Side-chain changes in a nanobody against a CheY-like chemotaxis protein

The target is a CheY-like chemotaxis protein from Leeuwenhoekiella.

Target sequence: MPETPTTLSVLAVDDNKLNLILLSQLLKLLGLSSDLAYSGAEAIEKAKFNDYQVIFMDIHMPEIDGFMATQEIRKYNQDVLIFALSADTTKPAIQKGLKSGMNAYLSKPITKDRLVAVLKEYLGDAIISLSA

Starting nanobody, numbered sequentially along the chain: QVQLQESGGGLVQAGGSLRLSCTTSGLTPGIRQMSWFRQAPGEEREFVGAIFRFEDLTDYADSVKGRFTISRDNAKNTFYLQMNSLKTEDTAVYYCAATKFGSDYGESDYQYWGQGTQVTVSS

Predicted complex (target, then binder):
């Protein structure tokens, strides 16, 4: 019996709980939910034992930052989409993120429009609800 | 299945311009960047430039900076290499390529390649 999948397996990573609440609320507006991780180490562990399609990865975290977490995840998963979140939008920072294995580099604060744009670019229109 | 097809090669006088196109199909969600490489006869394949998929951020080999420009037209699933101020040393087969890996643009990191298009720059 064929079914069209409507769920996207998402992990949201940030050591700041308010940032995760905001991102989770934006994802809900698009009909999506996410697992949460509060550190780079937790992100690596969850990504190892779960088949996420998308990871939203904060860059600046204590001990294991988003660049290091991405490099660890890429050792065993080349296919998961990893989108950086950072206030640092300088060209060297963006290049570092992309070269470490991230698929896109998004500025903080993340907006609904930017979230829709990146999801459409990589996953197409059908994966998200576009109506408010 | 990812497919890349170059076009637009040909013969051009030194100092002239040429635009190459790379039409893409079947790009997987994991693709992070598309790049141009070139290979002159008897030489190793060398990096020319890259464009990152979402940011449209570009990077170039020193030998072509200021003369070559990469751009993308998502509506046509095409990216371009605009080559200006061409020199005889730009003569090569030009390849478009795509990768899932972030790297220092080593050719071994690219999984998907076009068949190449010849560019010949005469003096």
């Amino acid at each position: 019996m064929p079914e069209t999948p409507t769920t996207l397996s998402v992990l949201a990573v940030d050591d700041n709980k308010l940032n995760l609440i905001l991102l989770s609320q934006l994802l809900k507006l698009l009909g999506l939910s996410s697992d949460l991780a509060y550190s780079g180490a937790e992100a690596i562990e969850k990504a190892k034992f779960n088949d996420y399609q998308v990871i939203f990865m904060d860059i600046h975290m204590p001990e294991i930052d988003g660049f290091m977490a991405t490099q660890e995840i890429r050792k065993y998963n080349q296919d998961v989409l990893i989108f950086a979140l950072s206030a640092d939008t300088t060209k060297p920072a963006i290049q570092k993120g992309l070269k470490s294995g991230m698929n896109a580099y998004l500025s903080k604060p993340i907006t609904k429009d930017r979230l829709v744009a990146v999801l459409k670019e990589y996953l197409g229109d059908a994966i998200i609800s576009l109506s408010a | 299945q990812v497919q890349l097809q170059e076009s637009g090669g040909g013969l051009v006088q030194a100092g002239g311009s040429l635009r190459l196109s790379c039409t893409t199909s079947g790009l997987t969600p994991g693709i992070r960047q598309m790049s141009w490489f070139r290979q002159a006869p008897g030489e190793e394949r060398e990096f020319v430039g890259a464009i990152f998929r979402f940011e449209d951020l570009t990077d170039y080999a020193d030998s072509v900076k200021g003369r070559f420009t990469i751009s993308r037209d998502n509506a046509k699933n095409t990216f371009y290499l605009q080559m200006n101020s061409l020199k005889t040393e730009d003569t090569a087969v030009y390849y478009c390529a795509a990768t899932k890996f972030g790297s220092d643009y080593g050719e071994s990191d690219y999984q998907y390649w076009g068949q190449g298009t010849q560019v010949t720059v005469s003096s």

All structures here are computed, and every effect on binding is an estimate that no experiment has tested.

Step 1 changes binder arginine 32 to isoleucine and glycine 102 to tyrosine, and is predicted to strengthen binding. In CDR1, Ile32 gives up a hydrogen bond to the target's Gly101 backbone but removes a positive charge near target Arg74. In CDR3, Tyr102 lies against target Leu98 and Lys99, which glycine only grazed, and hydrogen-bonds to Gln95. Reduced repulsion and added packing may both help, and both changes are kept.

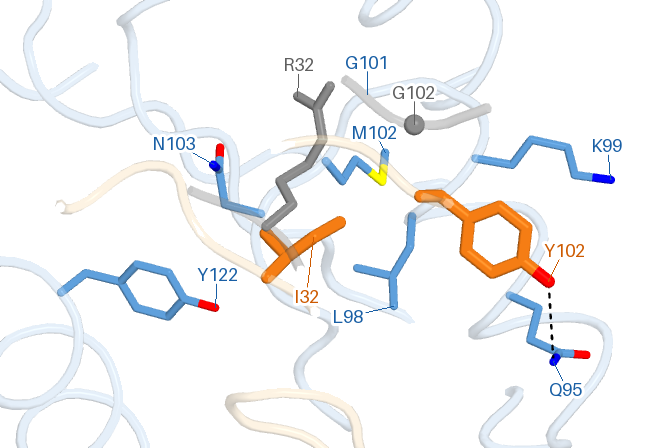
Arginine 32 to isoleucine and glycine 102 to tyrosine (old side chains gray, new orange), with target Gln95, Leu98, Lys99 and Asn103 in blue. Dashes in these pictures mark polar contacts in a single prediction; the text follows the consensus of the predictions, so the two can differ.

Step 2, arginine 53 to tyrosine, phenylalanine 54 to leucine and glutamate 55 to isoleucine, leaves predicted affinity far below the running best. Beforehand, binder Arg53 pairs with target Glu121, Phe54 sits among target Ala104, Leu106, Ala117 and Val118, and Glu55 hydrogen-bonds to the target's Tyr105 backbone. The variant cannot be placed reliably, but leucine may underfill that hydrophobic pocket.

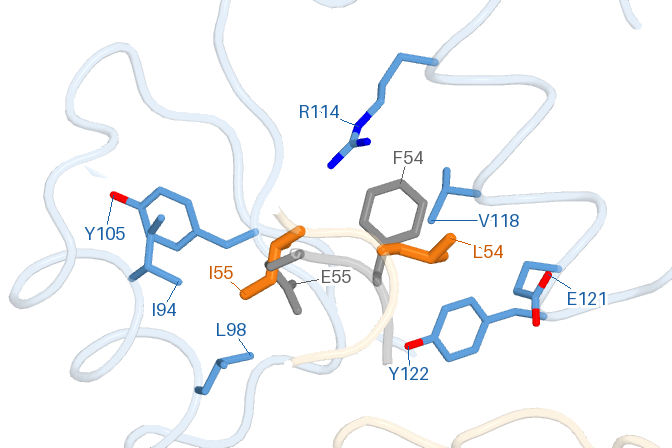
Phenylalanine 54 to leucine and glutamate 55 to isoleucine, with target Tyr105 and Val118.

With isoleucine 31 to threonine, glutamate 55 to glutamine and aspartate 104 to asparagine in step 3, affinity is expected to fall. Thr31 stays peripheral and Gln55 keeps glutamate's contacts, but neutral Asn104 loses a salt bridge to target Lys99, a plausible cause. Binder Tyr102 also parts from target Gln95.

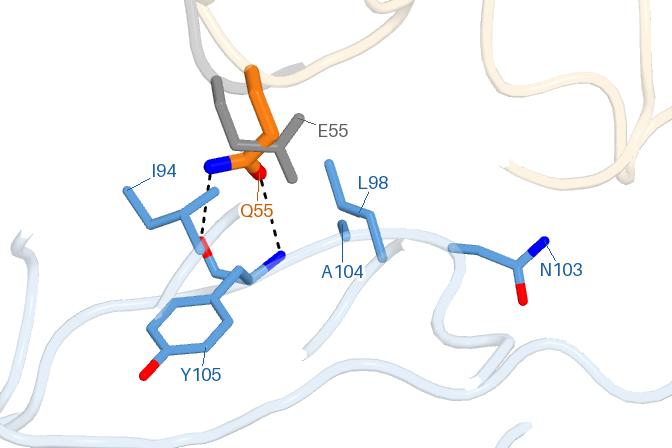
Glutamate 55 to glutamine, with target Ile94, Leu98 and Tyr105.

The step 4 variant, isoleucine 31 to phenylalanine, methionine 34 to valine and arginine 53 to valine, is modeled to bind more strongly than the running best. Binder position 31 still only brushes target Tyr122, position 34 has no lasting contact, and Val53 forfeits the salt bridge to target Glu121. The contacts do not explain the gain. All three changes carry forward.

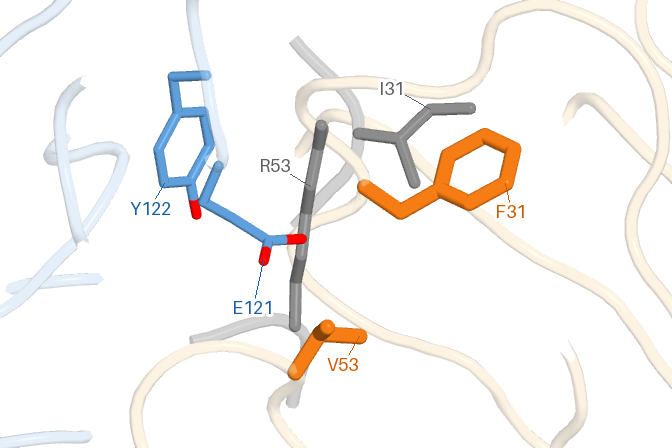
Arginine 53 to valine and isoleucine 31 to phenylalanine, with target Glu121 and Tyr122.

Introducing proline 29 to tyrosine, phenylalanine 101 to threonine and tyrosine 102 to alanine in step 5 sharply lowers computed affinity. Tyr29 reaches target Leu123 and Gly124, while binder position 101 remains unengaged. Ala102 keeps target Leu98 but loses Lys99, suggesting that a methyl group cannot replace the ring.

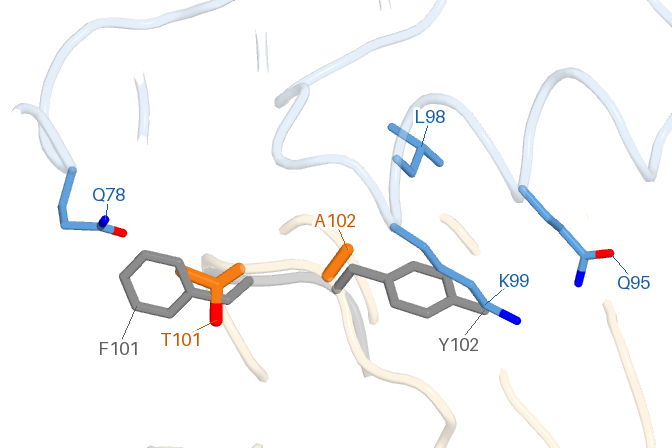
Tyrosine 102 to alanine and phenylalanine 101 to threonine, with target Gln78, Leu98 and Lys99.

Versus the running best, step 6, phenylalanine 31 to lysine, leucine 57 to valine and phenylalanine 101 to isoleucine, is predicted to bind far worse. The shorter Val57 trades target Lys91 for Leu98, and Ile101 meets target Arg74. The binder shifts and its Glu55 loses the backbone hydrogen bond, so the cost may lie in unseating CDR2.

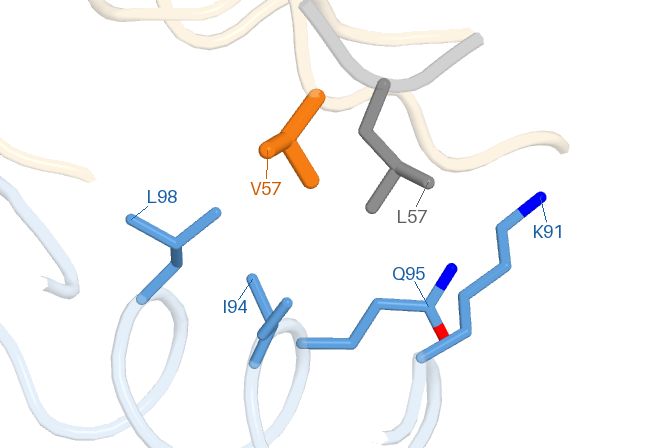
Leucine 57 to valine, with target Lys91, Ile94 and Leu98.

Step 7 changes proline 29 to tyrosine, leucine 57 to isoleucine and tyrosine 102 to alanine, and is predicted to weaken binding greatly. No dependable complex emerges. The Tyr102 ring is again removed, and isoleucine, branched near the backbone, may fit target Lys91 and Ile94 less well than leucine.

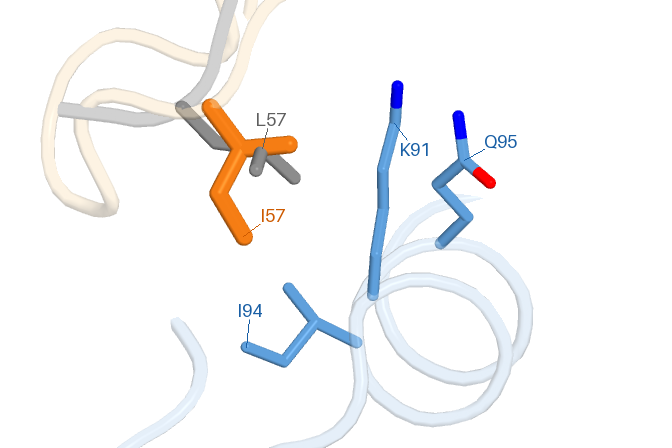
Leucine 57 to isoleucine, with target Lys91, Ile94 and Gln95.

Step 8, phenylalanine 101 to tyrosine and tyrosine 102 to isoleucine, leaves modeled affinity much diminished. Binder Tyr101 gains contact with target Arg74, Gln78, Gly101 and Asn103, but Ile102 only skims Leu98 and Lys99, and binder Thr58 loses its backbone hydrogen bond to target Lys91. The new packing apparently cannot repay these losses.

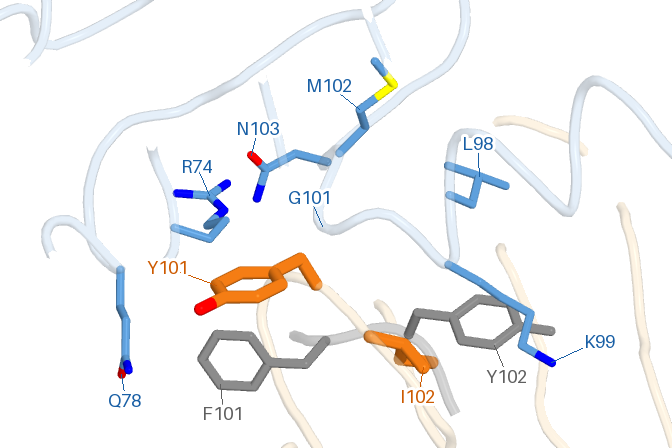
Tyrosine 102 to isoleucine and phenylalanine 101 to tyrosine, with target Arg74, Gln78, Leu98 and Lys99.

With binder leucine 57 to glutamine and tyrosine 105 to histidine in step 9, affinity is expected to drop steeply. The binding geometry is unresolved. Binder Tyr105 hardly reaches the target beforehand, so the likelier cost is a polar amide where leucine covered target Ile94 and Lys91.

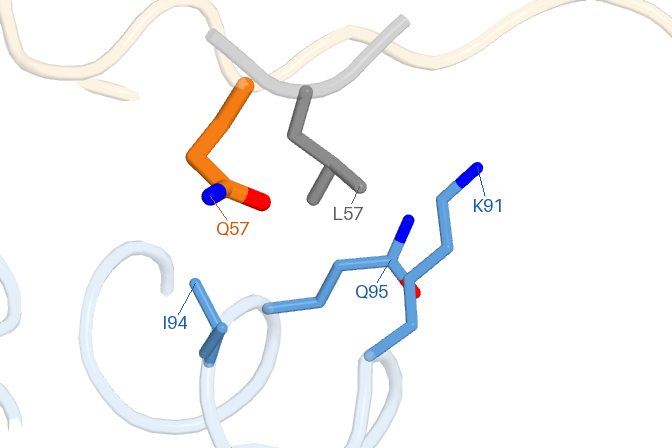
Leucine 57 to glutamine, with target Lys91, Ile94 and Gln95.

The step 10 variant, phenylalanine 54 to isoleucine, leucine 57 to methionine and tyrosine 102 to aspartate, is modeled to bind far less strongly than the running best. Its placement is uncertain. Two interface rings disappear, and a charge replaces the one beside target Leu98, so methionine cannot be judged separately.

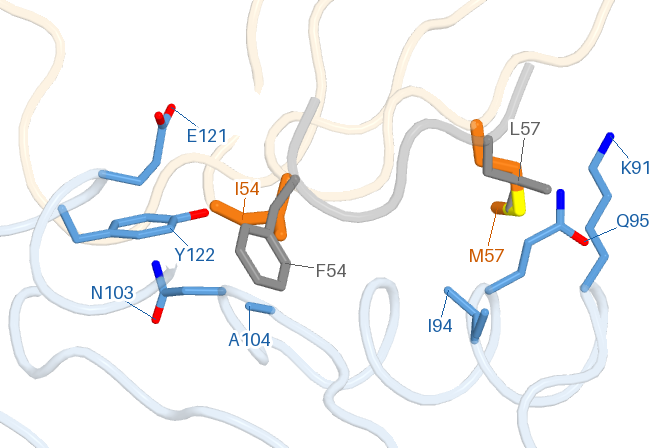
Phenylalanine 54 to isoleucine and leucine 57 to methionine, with target Lys91, Ile94, Ala104 and Glu121.

Introducing phenylalanine 54 to tyrosine, glutamate 55 to methionine and tyrosine 102 to valine in step 11 greatly decreases predicted affinity. Without a reliable structure, possible causes include a hydroxyl buried in the hydrophobic pocket, loss of the Glu55 hydrogen bond and poorer cover of target Leu98.

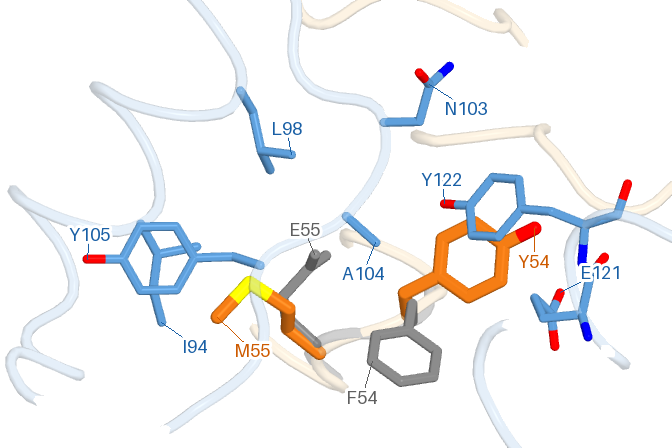
Phenylalanine 54 to tyrosine and glutamate 55 to methionine, laid onto the earlier design's pose, with target Ile94, Ala104 and Tyr105.

Against the running best, step 12, phenylalanine 52 to histidine, valine 53 to phenylalanine and glutamate 55 to aspartate, is computed to bind much worse. Its contacts cannot be assigned. Histidine is a more polar partner for target Leu98, and aspartate may be too short to reach the target's Tyr105 backbone.

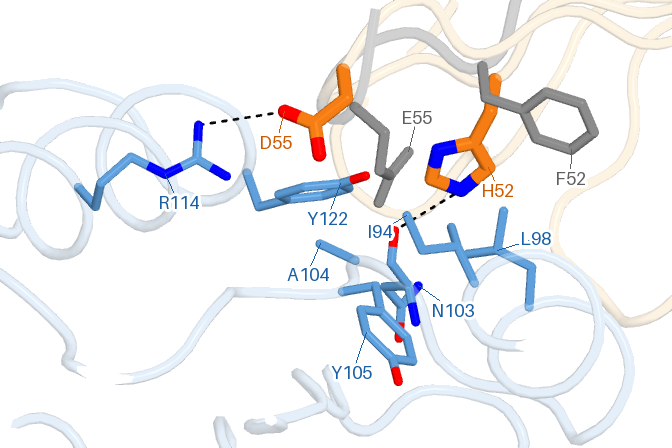
Glutamate 55 to aspartate and phenylalanine 52 to histidine, with target Ile94, Leu98 and Tyr105.

Step 13 changes glycine 30 to tyrosine and phenylalanine 31 to tyrosine, and is predicted to weaken binding. Tyr30 loses glycine's light contact with target Glu121 and Tyr122, while position 31 stays marginal. Glycine may let CDR1 approach more closely.

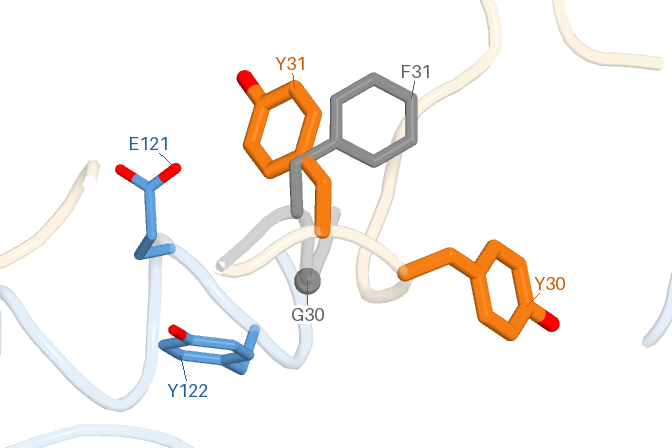
Glycine 30 to tyrosine and phenylalanine 31 to tyrosine, with target Glu121 and Tyr122.

With binder leucine 57 to proline and tyrosine 105 to leucine in step 14, affinity is expected to fall sharply. The model finds no convincing arrangement. Proline probably cannot match leucine's reach to target Lys91 and Ile94, and may distort CDR2.

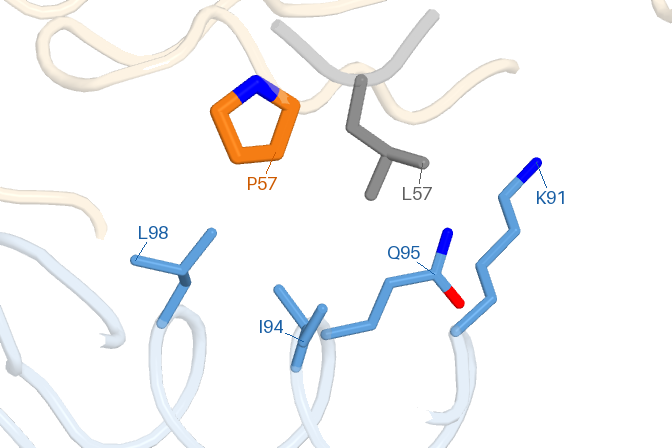
Leucine 57 to proline, with target Lys91, Ile94 and Leu98.

The step 15 variant, proline 29 to phenylalanine and leucine 57 to methionine, is modeled to bind more strongly than the running best. Where proline only grazed target Glu121, Phe29 rests on Tyr122, Leu123 and Gly124. Flexible, nonpolar Met57 preserves contact with target Lys91 and Ile94. The added ring may supply the gain, although neither change is isolated. Both are retained.

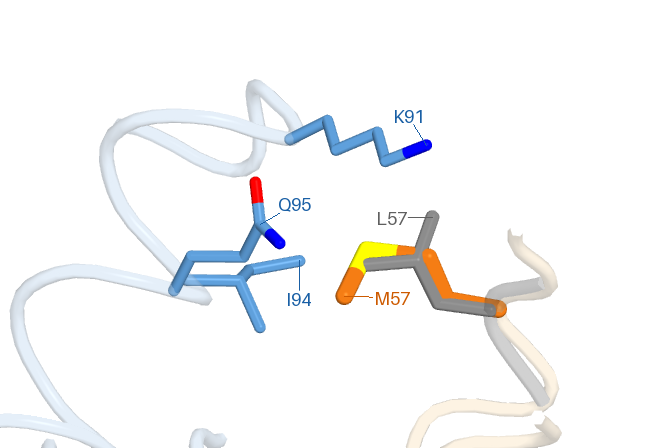
Leucine 57 to methionine, with target Lys91, Ile94 and Gln95.

Introducing phenylalanine 29 to tyrosine, isoleucine 32 to threonine and tyrosine 102 to isoleucine in step 16 severely reduces computed affinity. No trustworthy pose results. Threonine offers target Asn103 less packing surface, and isoleucine may again fail to cover target Leu98 and Lys99.

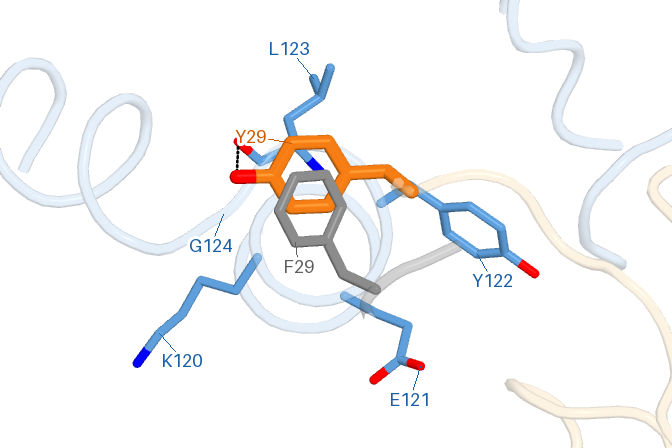
Phenylalanine 29 to tyrosine, with target Tyr122, Leu123 and Gly124.

Versus the running best, step 17, phenylalanine 29 to tyrosine, phenylalanine 54 to tryptophan and aspartate 59 to alanine, is predicted to bind worse. Tyr29 keeps the same partners, and position 59 has no stable contact before or after. Trp54 stays in the pocket but exchanges target Arg114 for Tyr122, perhaps because the larger ring fits less well.

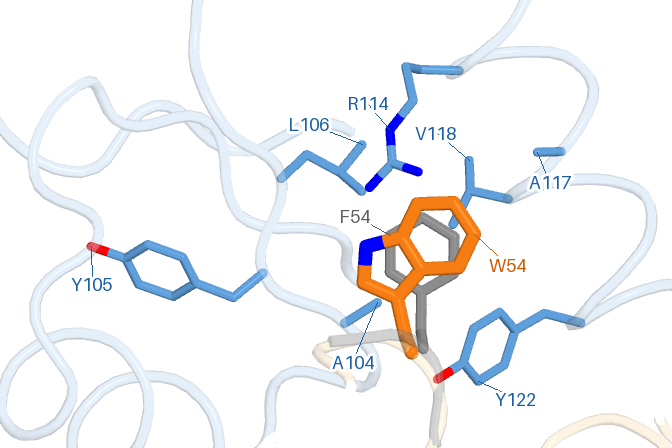
Phenylalanine 54 to tryptophan, with target Leu106, Arg114, Val118 and Tyr122.

Step 18 changes phenylalanine 52 to tyrosine, phenylalanine 101 to threonine and glycine 106 to arginine, and is predicted to strengthen binding. Tyr52 keeps its ring against target Leu98 and adds packing and a hydrogen bond with Gln95. That is the likeliest source of the gain, since binder positions 101 and 106 make no persistent contact. All three changes are kept.

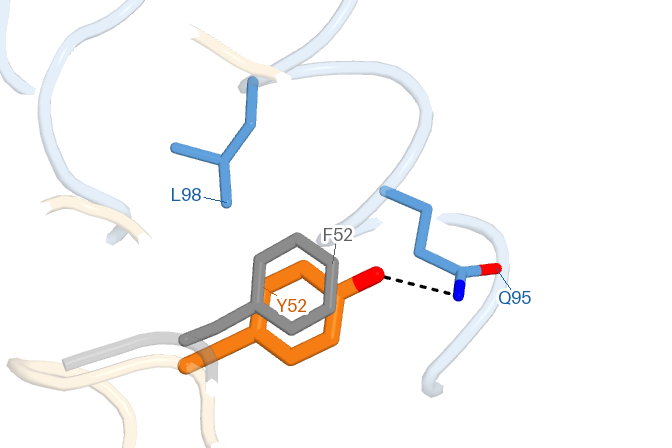
Phenylalanine 52 to tyrosine, with target Gln95 and Leu98.

The best design overall combines steps 1, 4, 15 and 18 and is predicted to bind far better than the start.

Final sequence: QVQLQESGGGLVQAGGSLRLSCTTSGLTFGFIQVSWFRQAPGEEREFVGAIYVFEDMTDYADSVKGRFTISRDNAKNTFYLQMNSLKTEDTAVYYCAATKTYSDYRESDYQYWGQGTQVTVSS

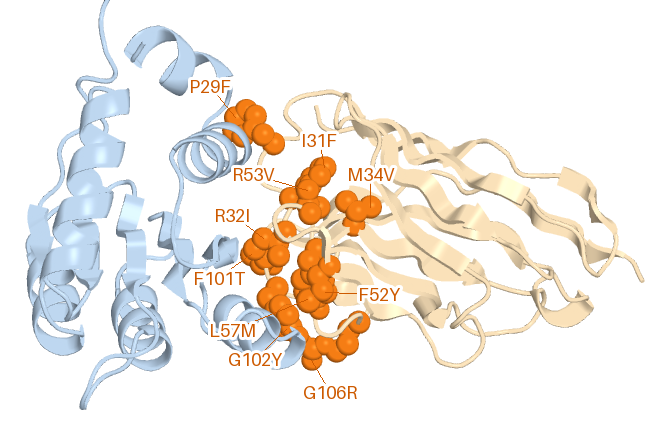
The final complex, with the target pale blue, the binder pale orange and side chains that differ from the start as orange spheres.

The predictions favor a binder anchored by CDR2. Phe54 fills the hydrophobic pocket around target Ala104, Leu106, Ala117 and Val118, and Glu55 hydrogen-bonds to the target's Tyr105 backbone. Leucine or methionine at position 57 covers target Lys91 and Ile94, while tyrosines at 52 and 102 meet target Gln95 and Leu98. In CDR1, the favored residues are phenylalanine at 29, uncharged isoleucine at 32 and glycine at 30, whose backbone bonds to that of target Glu121. Salt bridges link binder Asp59, Arg72 and Asp104 to target Lys91, Glu121 and Lys99, respectively.

The predictions disfavor a nonaromatic residue at binder position 102, replacing Phe54 or Glu55, a beta-branched or polar residue or proline at 57, bulk at 30 and loss of the charge at 104. Because every step combines changes, each of these preferences remains an inference.